User: The target is the HigA family addiction module antitoxin from Parasphingopyxis.

Target sequence: MSNSILAGLQPMHPGEFLRETVLPGLDESMTGIASALGLSRQSLYQIVNEKRPVTPRVALRLAKAFGNSAEFWLDMQARYDLAIEREEDAEGLARVRALAA

Starting nanobody, numbered sequentially along the chain: QVQLQESGGGLVQAGGSLRLSCAASAAIGKHKLWGWYRQAPGKERAAAAAATGVTRTQAADSVKGRFTISRDNAKNTVYLQMNSLKPEDTAVYYCAAGEWDKWATFYWGQGTQVTVSS

This is the structural model for those sequences.
Amino acid sequence: MSNSILAGLQPMHPGEFLRETVLPGLDESMTGIASALGLSRQSLYQIVNEKRPVTPRVALRLAKAFGNSAEFWLDMQARYDLAIEREEDAEGLARVRALAA
Amino acid sequence: QVQLQESGGGLVQAGGSLRLSCAASAAIGKHKLWGWYRQAPGKERAAAAAATGVTRTQAADSVKGRFTISRDNAKNTVYLQMNSLKPEDTAVYYCAAGEWDKWATFYWGQGTQVTVSS
Repeated sequence: MSNSILAGLQPMHPGEFLRETVLPGLDESMTGIASALGLSRQSLYQIVNEKRPVTPRVALRLAKAFGNSAEFWLDMQARYDLAIEREEDAEGLARVRALAA
Repeated sequence: QVQLQESGGGLVQAGGSLRLSCAASAAIGKHKLWGWYRQAPGKERAAAAAATGVTRTQAADSVKGRFTISRDNAKNTVYLQMNSLKPEDTAVYYCAAGEWDKWATFYWGQGTQVTVSS
């Protein structure tokens, strides 16, 4: 499925997307949401506060609960991680030697 | 199912302004993803300026300070104010809104052409 609604946006941690876009539209408590996902409240808060990544296990649960794909969540996490790493390791990346051609 | 209808596009000289409108057929929540995307010739459609959450908005670097989004909930309408237009702003502009209730659902308008001449 094309994810064109996110195209051109700065990469977001999936926890920010949950906190800012998804969860505010639900009429559920954080305890109710965690229960629906089969997660502890602590795990949900850590993800929503961007302290933990969305793993494949969590992505599958999110996809089931919200009717989208696990790949949507994992792609968002990967794009976020790459954006952070490009900034934080820019000098190191500049020193990487090309091994092809 | 929500339908979105853009209007306000047209031809304008560089340095000018335009205001795009997008009427929604039903209420779209102000805490969801919504805003304006554009597709220039030969390019992929991408966000020009959008609300990406309850407290967060984003804009393409090329339009920061020039484009402002807003909404009028009483009229179910969202707006894009475009100032100091440049030829590179030429594109088809689409409004979009996201709902995240039972099924992740995103709605797109049909687009309105904006052409900025030098």

Advisor: All structures and binding effects here are computational predictions, not experimental measurements.

User: What do K32L and L33W in the binder's CDR1 do, together with W103A in CDR3?

Advisor: Predicted binding is improved. Leu33 reaches only target Ile5, whereas Trp33 spreads across Ile5, Leu6, Leu9, Met12, Phe17 and Thr21. Leu32 rests against target Thr21 and Pro24, where lysine just grazes Thr21, and Ala103 gives up close contact with target Gly67. A large ring covering a hydrophobic patch plausibly helps, though no mutation is isolated. This candidate becomes the parent.

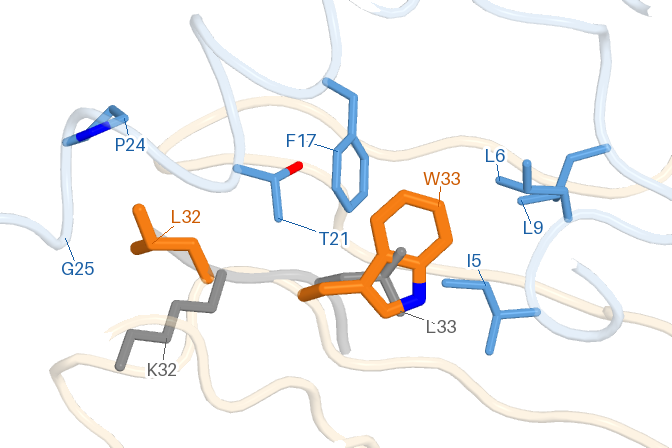
L33W and K32L near target Ile5, Phe17 and Thr21, with old side chains gray, new ones orange and target residues blue. These views use one predicted model apiece and draw its polar contacts as dashes; the text counts only contacts that most of the models share.

User: What about L32I and W33H?

Advisor: Predicted binding is greatly reduced. The smaller, more polar His33 keeps only target Ile5 from tryptophan's patch, and Ile32 loses target Thr21 and Pro24. Lost hydrophobic coverage is the likely cost. The parent stays.

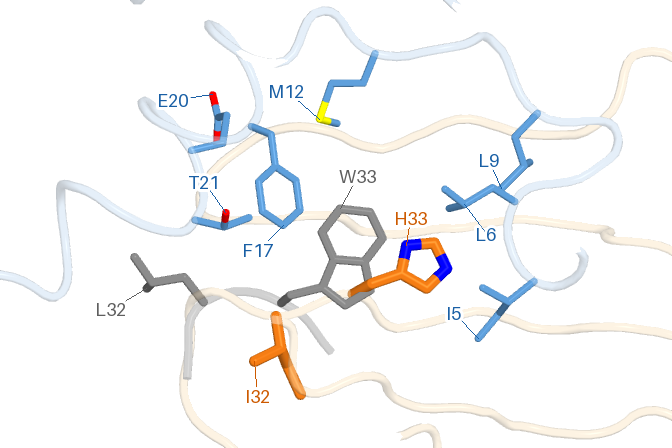
W33H and L32I beside target Ile5, Phe17 and Thr21.

User: And Q58Y in CDR2?

Advisor: This single mutation improves predicted binding. Gln58 touches target Leu9 and hydrogen-bonds to the Gln10 backbone. Tyr58 instead lies against target Leu9, Met12 and Glu16, hydrogen-bonding to Glu16. A ring tipped with a hydroxyl seems to suit this boundary between nonpolar and charged surface. It is carried forward.

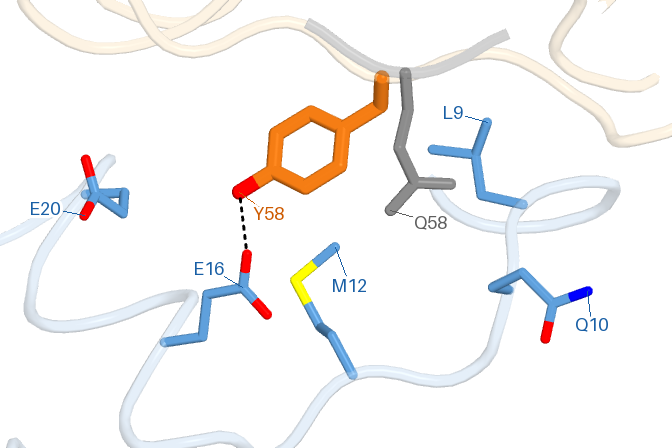
Q58Y beside target Leu9, Gln10, Met12 and Glu16.

User: How does R56W, in the same loop, fare?

Advisor: Predicted binding is sharply reduced. Arg56 forms a salt bridge with target Glu16, which the bulky, neutral tryptophan cannot make. The candidate has no reliable bound arrangement, however, so contacts cannot establish the cause. The parent is kept.

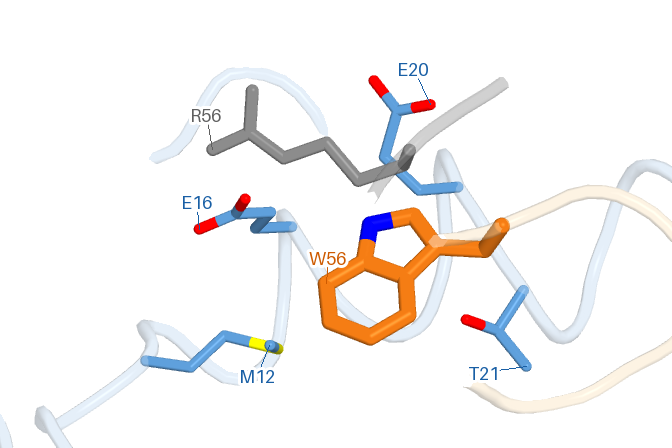
R56W with target Met12, Glu16 and Glu20.

User: What if T52N in CDR2 joins W100V and D101Q in CDR3?

Advisor: Predicted binding is essentially unchanged. Trp100 contacts target Phe17, Val22, Phe66 and Trp73, and valine keeps only Phe17, but Gln101 picks up Val22. Asn52, like threonine, engages target Glu20 and Thr21. Gains may offset losses, or the large ring at 100 may be dispensable. None of these mutations is adopted.

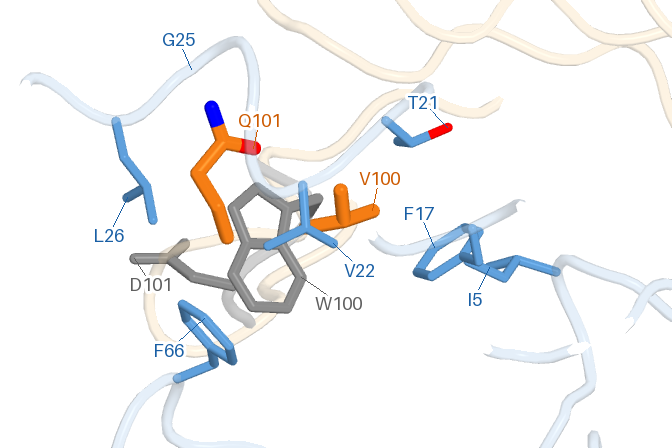
W100V and D101Q near target Phe17, Val22 and Phe66.

User: What comes of W100L with A104I, both in CDR3?

Advisor: The pair improves predicted binding. Leu100 keeps target Phe66 and trades tryptophan's other partners for Leu26. Ala104 has no stable contact in the parent, while Ile104 nestles against target Phe66, Asn68 and Trp73, with a hydrogen bond between its backbone and that of Phe66. The larger aliphatic group may anchor the loop, though the mutations share the credit. This is the new parent.

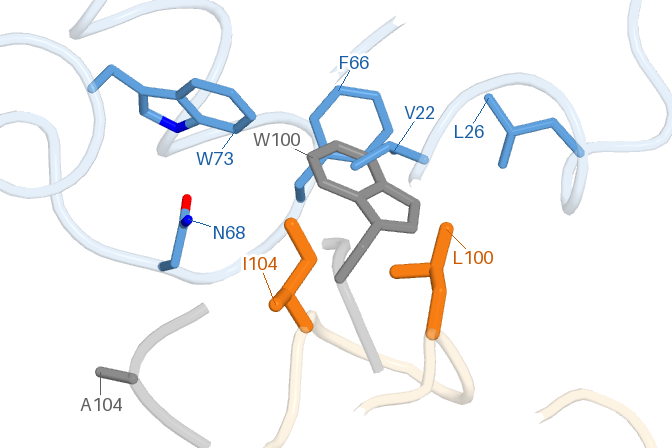
W100L and A104I near target Leu26, Phe66 and Trp73, with the old binder laid onto the new pose.

User: How about K30R in CDR1, with Y58M and A103I?

Advisor: Predicted binding is strongly reduced, so the parent stands. Met58 keeps target Leu9 and Met12 but lacks tyrosine's hydrogen bond to Glu16. Arg30 drops lysine's bond to the target Gly25 backbone, and Ile103 touches target Gly67 as alanine does. The lost polar contacts may contribute.

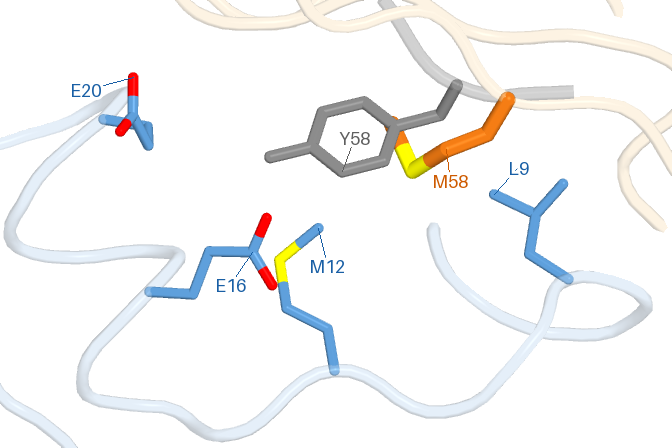
Y58M beside target Leu9, Met12 and Glu16.

User: And T52L and Y58P, with F106L in CDR3?

Advisor: These greatly reduce predicted binding and are dropped. Pro58 retains only target Leu9, and Leu52 leaves target Glu20 and Thr21 for Met12. Leu106 still meets target Ile5, but binder Trp33 loses much of its patch. Proline may also distort the backbone.

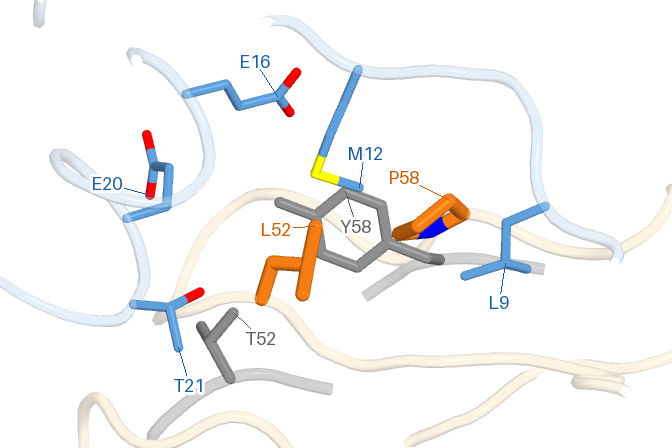
T52L and Y58P near target Leu9, Met12 and Glu20.

User: What do Y58I and L100P do?

Advisor: Predicted binding is much reduced. Ile58 preserves the nonpolar contacts with target Leu9 and Met12 but has no hydroxyl to offer Glu16. Pro100 leaves target Leu26 and Phe66 and only brushes Gly25. Either loss could matter, and the parent remains.

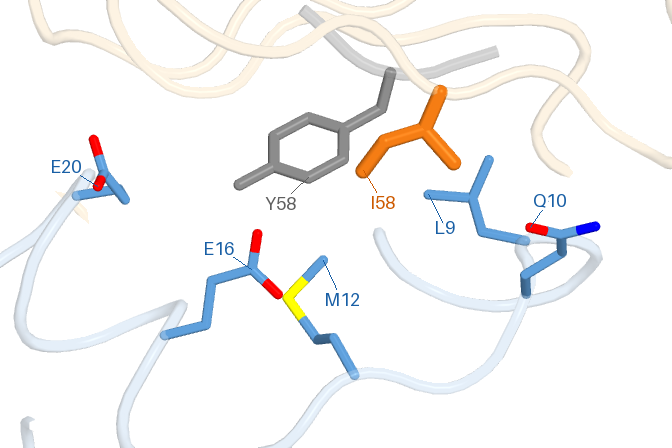
Y58I beside target Leu9, Met12 and Glu16.

User: What happens with W33Y, Y58W and F106V?

Advisor: Predicted binding is severely reduced. In the parent, these positions cover target residues including Ile5, Leu9, Met12 and Phe17. The candidate cannot be placed with confidence, so its contacts are unknown, but keeping 33 and 58 aromatic is not sufficient in this combination. It is set aside.

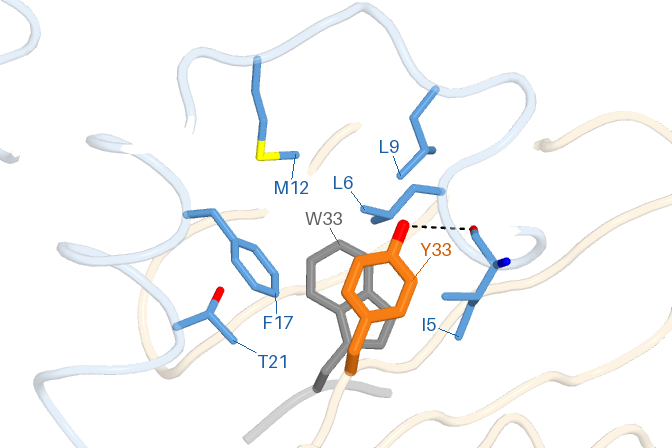
W33Y with target Leu6, Leu9, Phe17 and Thr21.

User: And K30S alone?

Advisor: Predicted binding is about unchanged. The short serine loses lysine's hydrogen bond to the target Gly25 backbone, suggesting that this bond matters little. Its loss is therefore a poor explanation for the earlier candidate containing K30R. The parent keeps Lys30.

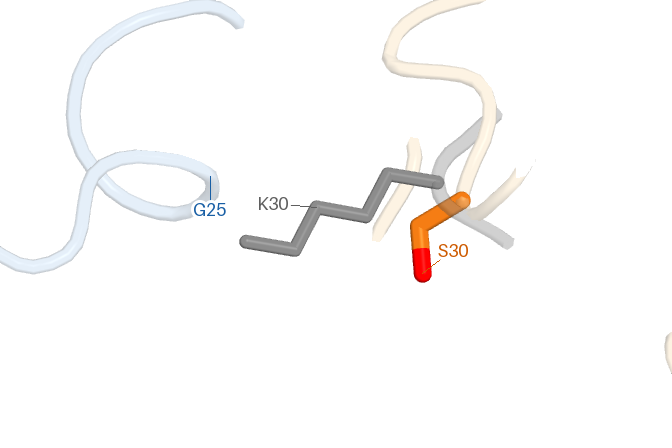
K30S near target Gly25.

User: What about K30Y, Y58L and I104Y?

Advisor: Together they reduce predicted binding steeply, and the parent stays. Leucine cannot reproduce the Tyr58 hydrogen bond to target Glu16, and tyrosine might be too large for Ile104's place by target Phe66 and Trp73. Both ideas are conjecture, since no dependable pose emerges.

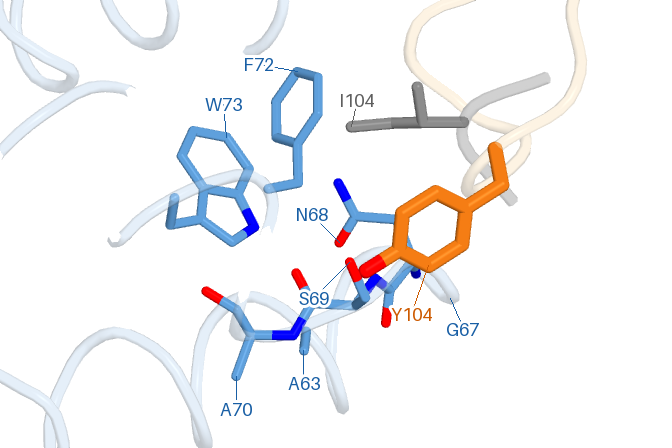
I104Y near target Asn68, Phe72 and Trp73, with the variant laid onto the earlier design's pose.

User: How do L32P, T52I and L100P fare?

Advisor: Predicted binding is roughly unchanged, although the pose shifts. Pro32 keeps target Thr21, Ile52 reaches target Leu9, and Pro100 loses target Leu26 and Phe66. Binder Tyr58 parts from target Met12 and Glu16, while binder Val54 gains backbone hydrogen bonds to target Glu20, perhaps in compensation. Proline at 100 is thus tolerable in this setting, but the parent is retained.

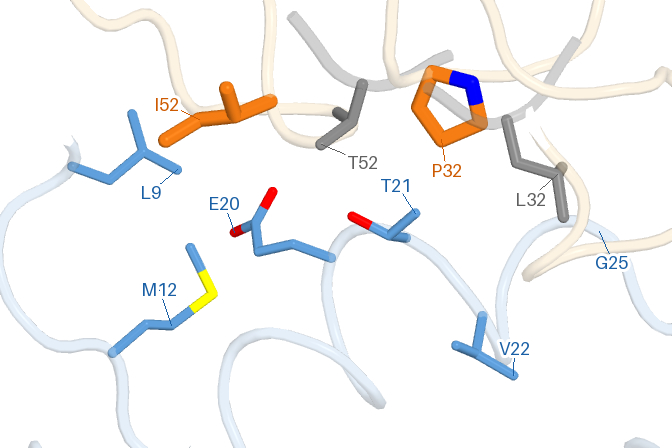
T52I and L32P near target Leu9, Glu20 and Thr21.

User: What is the effect of L32A, R56M and Y58R?

Advisor: Predicted binding is greatly reduced. Met56 gives up the salt bridge to target Glu16, and Arg58 forms one instead, but loses tyrosine's contact with target Leu9. Ala32 no longer reaches target Thr21. A relocated charge pair apparently cannot make up for the lost packing, and nothing is carried forward.

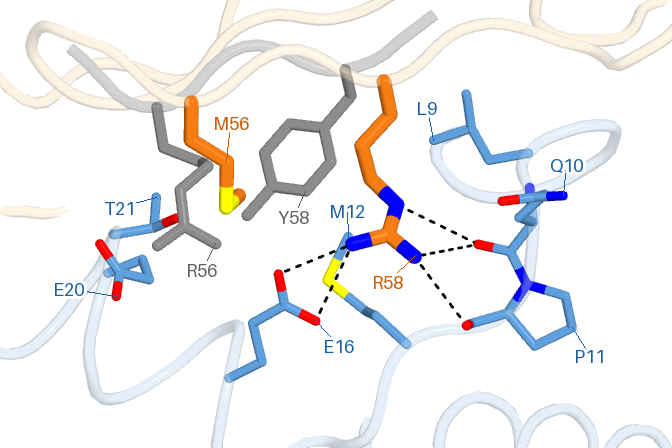
Y58R and R56M near target Gln10, Met12, Glu16 and Glu20.

User: And W33N, L100F and F106I?

Advisor: This candidate's predicted binding is heavily reduced, so it is discarded. Small, polar asparagine is unlikely to replace Trp33 against target Leu6, Leu9, Phe17 and Thr21. Without a trustworthy model of the complex, though, its effect cannot be separated from the changes facing target Leu26 and Ile5.

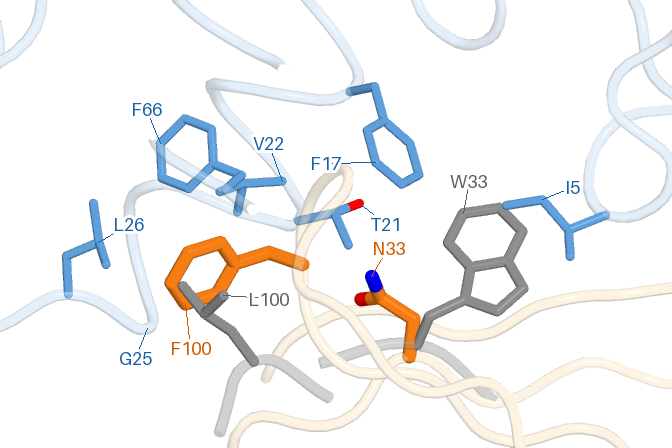
L100F and W33N near target Phe17, Thr21 and Leu26, with the variant laid onto the earlier design's pose.

User: What about I28V in CDR1, with T55G and R56K in CDR2?

Advisor: Predicted binding is improved, and all three enter the parent. Positions 28 and 55 make no lasting target contact before or after. Lys56 stays against target Glu20 but lacks arginine's salt bridge to Glu16, so that bridge appears dispensable. The contacts do not explain the gain, though glycine might let the loop turn more easily.

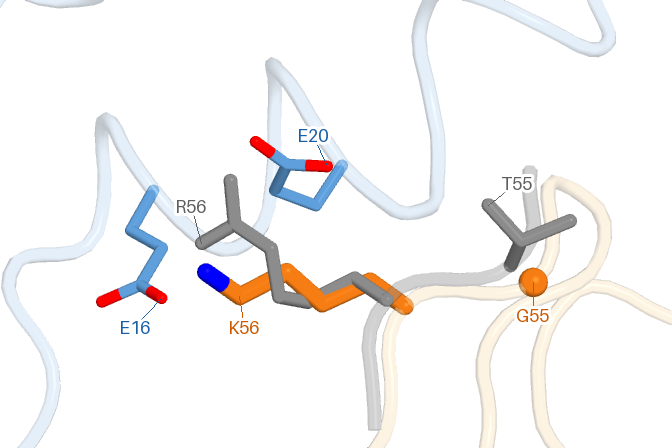
R56K and T55G near target Glu16 and Glu20.

User: What do G53K in CDR2 and G98L in CDR3 do?

Advisor: They leave predicted binding nearly unchanged. Neither glycine engages the target steadily, nor does Lys53, and Leu98 only skims target Phe17 and Thr21. The added side chains seem to bury little surface, and neither is kept.

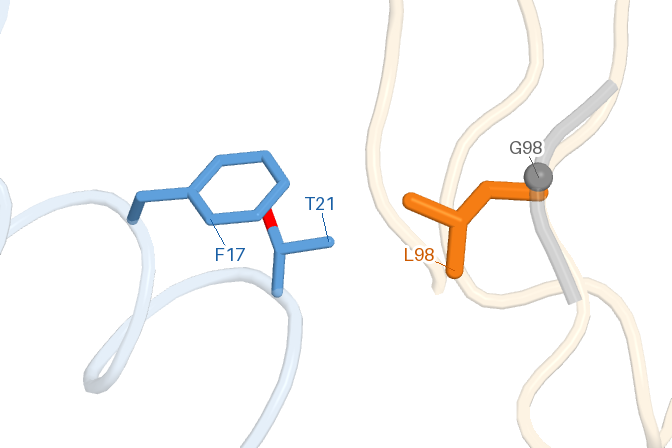
G98L near target Phe17 and Thr21.

User: How about L32G, Y58L and F106Y?

Advisor: Predicted binding is reduced by a wide margin. Gly32 loses target Thr21, Leu58 holds target Leu9 without Met12 or Glu16, and Tyr106 keeps target Ile5 without Phe72. Thinner packing at all three sites may add up. The parent stands.

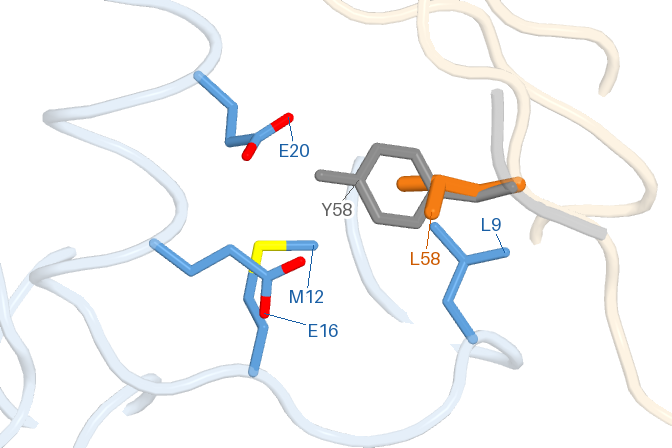
Y58L beside target Leu9, Met12 and Glu16.

User: And G53K and G98L with T105N in CDR3?

Advisor: Predicted binding is effectively unchanged. Positions 53 and 105 have no settled target partner before or after, and Leu98 adds only glancing contact with target Ile5 and Phe17. These sites appear tolerant, but the parent stays.

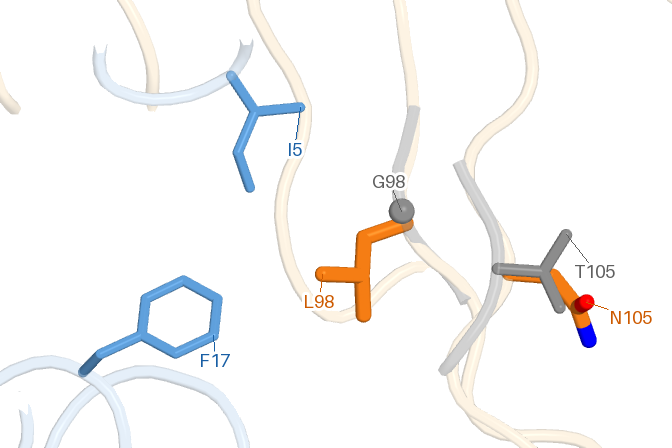
G98L and T105N near target Ile5 and Phe17.

User: Which design is best overall?

Advisor: It is the parent carrying I28V, K32L, L33W, T55G, R56K, Q58Y, W100L, W103A and A104I. Its predicted binding is greatly improved over the start, and its interface is modelled with confidence.

Final sequence: QVQLQESGGGLVQAGGSLRLSCAASAAVGKHLWWGWYRQAPGKERAAAAAATGVGKTYAADSVKGRFTISRDNAKNTVYLQMNSLKPEDTAVYYCAAGELDKAITFYWGQGTQVTVSS

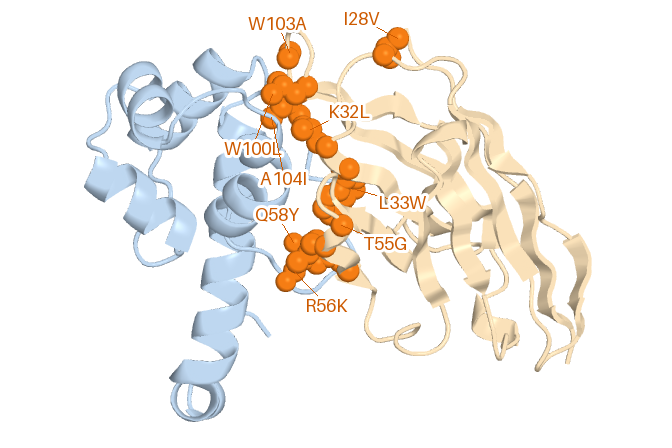
The whole final complex, with the target pale blue, the binder pale orange and side chains that differ from the start as orange spheres.

User: What does this target want from a binder?

Advisor: The predictions favor broad hydrophobic coverage edged with hydrogen bonds. Binder Trp33 spans target Ile5, Leu6, Leu9, Met12, Phe17 and Thr21. Binder Tyr58, the only gain traced to a single mutation, covers target Leu9 and Met12 while bonding to Glu16.

Around them, the favored binder side chains are nonpolar: Leu32 on target Thr21, Leu100 on target Leu26, Ile104 on target Phe66, Asn68 and Trp73, and Phe106 on target Ile5 and Phe72. Binder Thr52 and Lys56 meet target Glu20, and framework Tyr37 and Ala47 hydrogen-bond to the target backbone at Ile5 and Ala7.

The predictions argue against tryptophan at 56 and against replacing Trp33 or Tyr58. Every candidate that replaces either has far weaker predicted binding, though each carries other mutations too. The case for Phe106 is less certain, since it only changes alongside one of those two. The substitutions at 53, 98 and 105 offer no clear predicted benefit.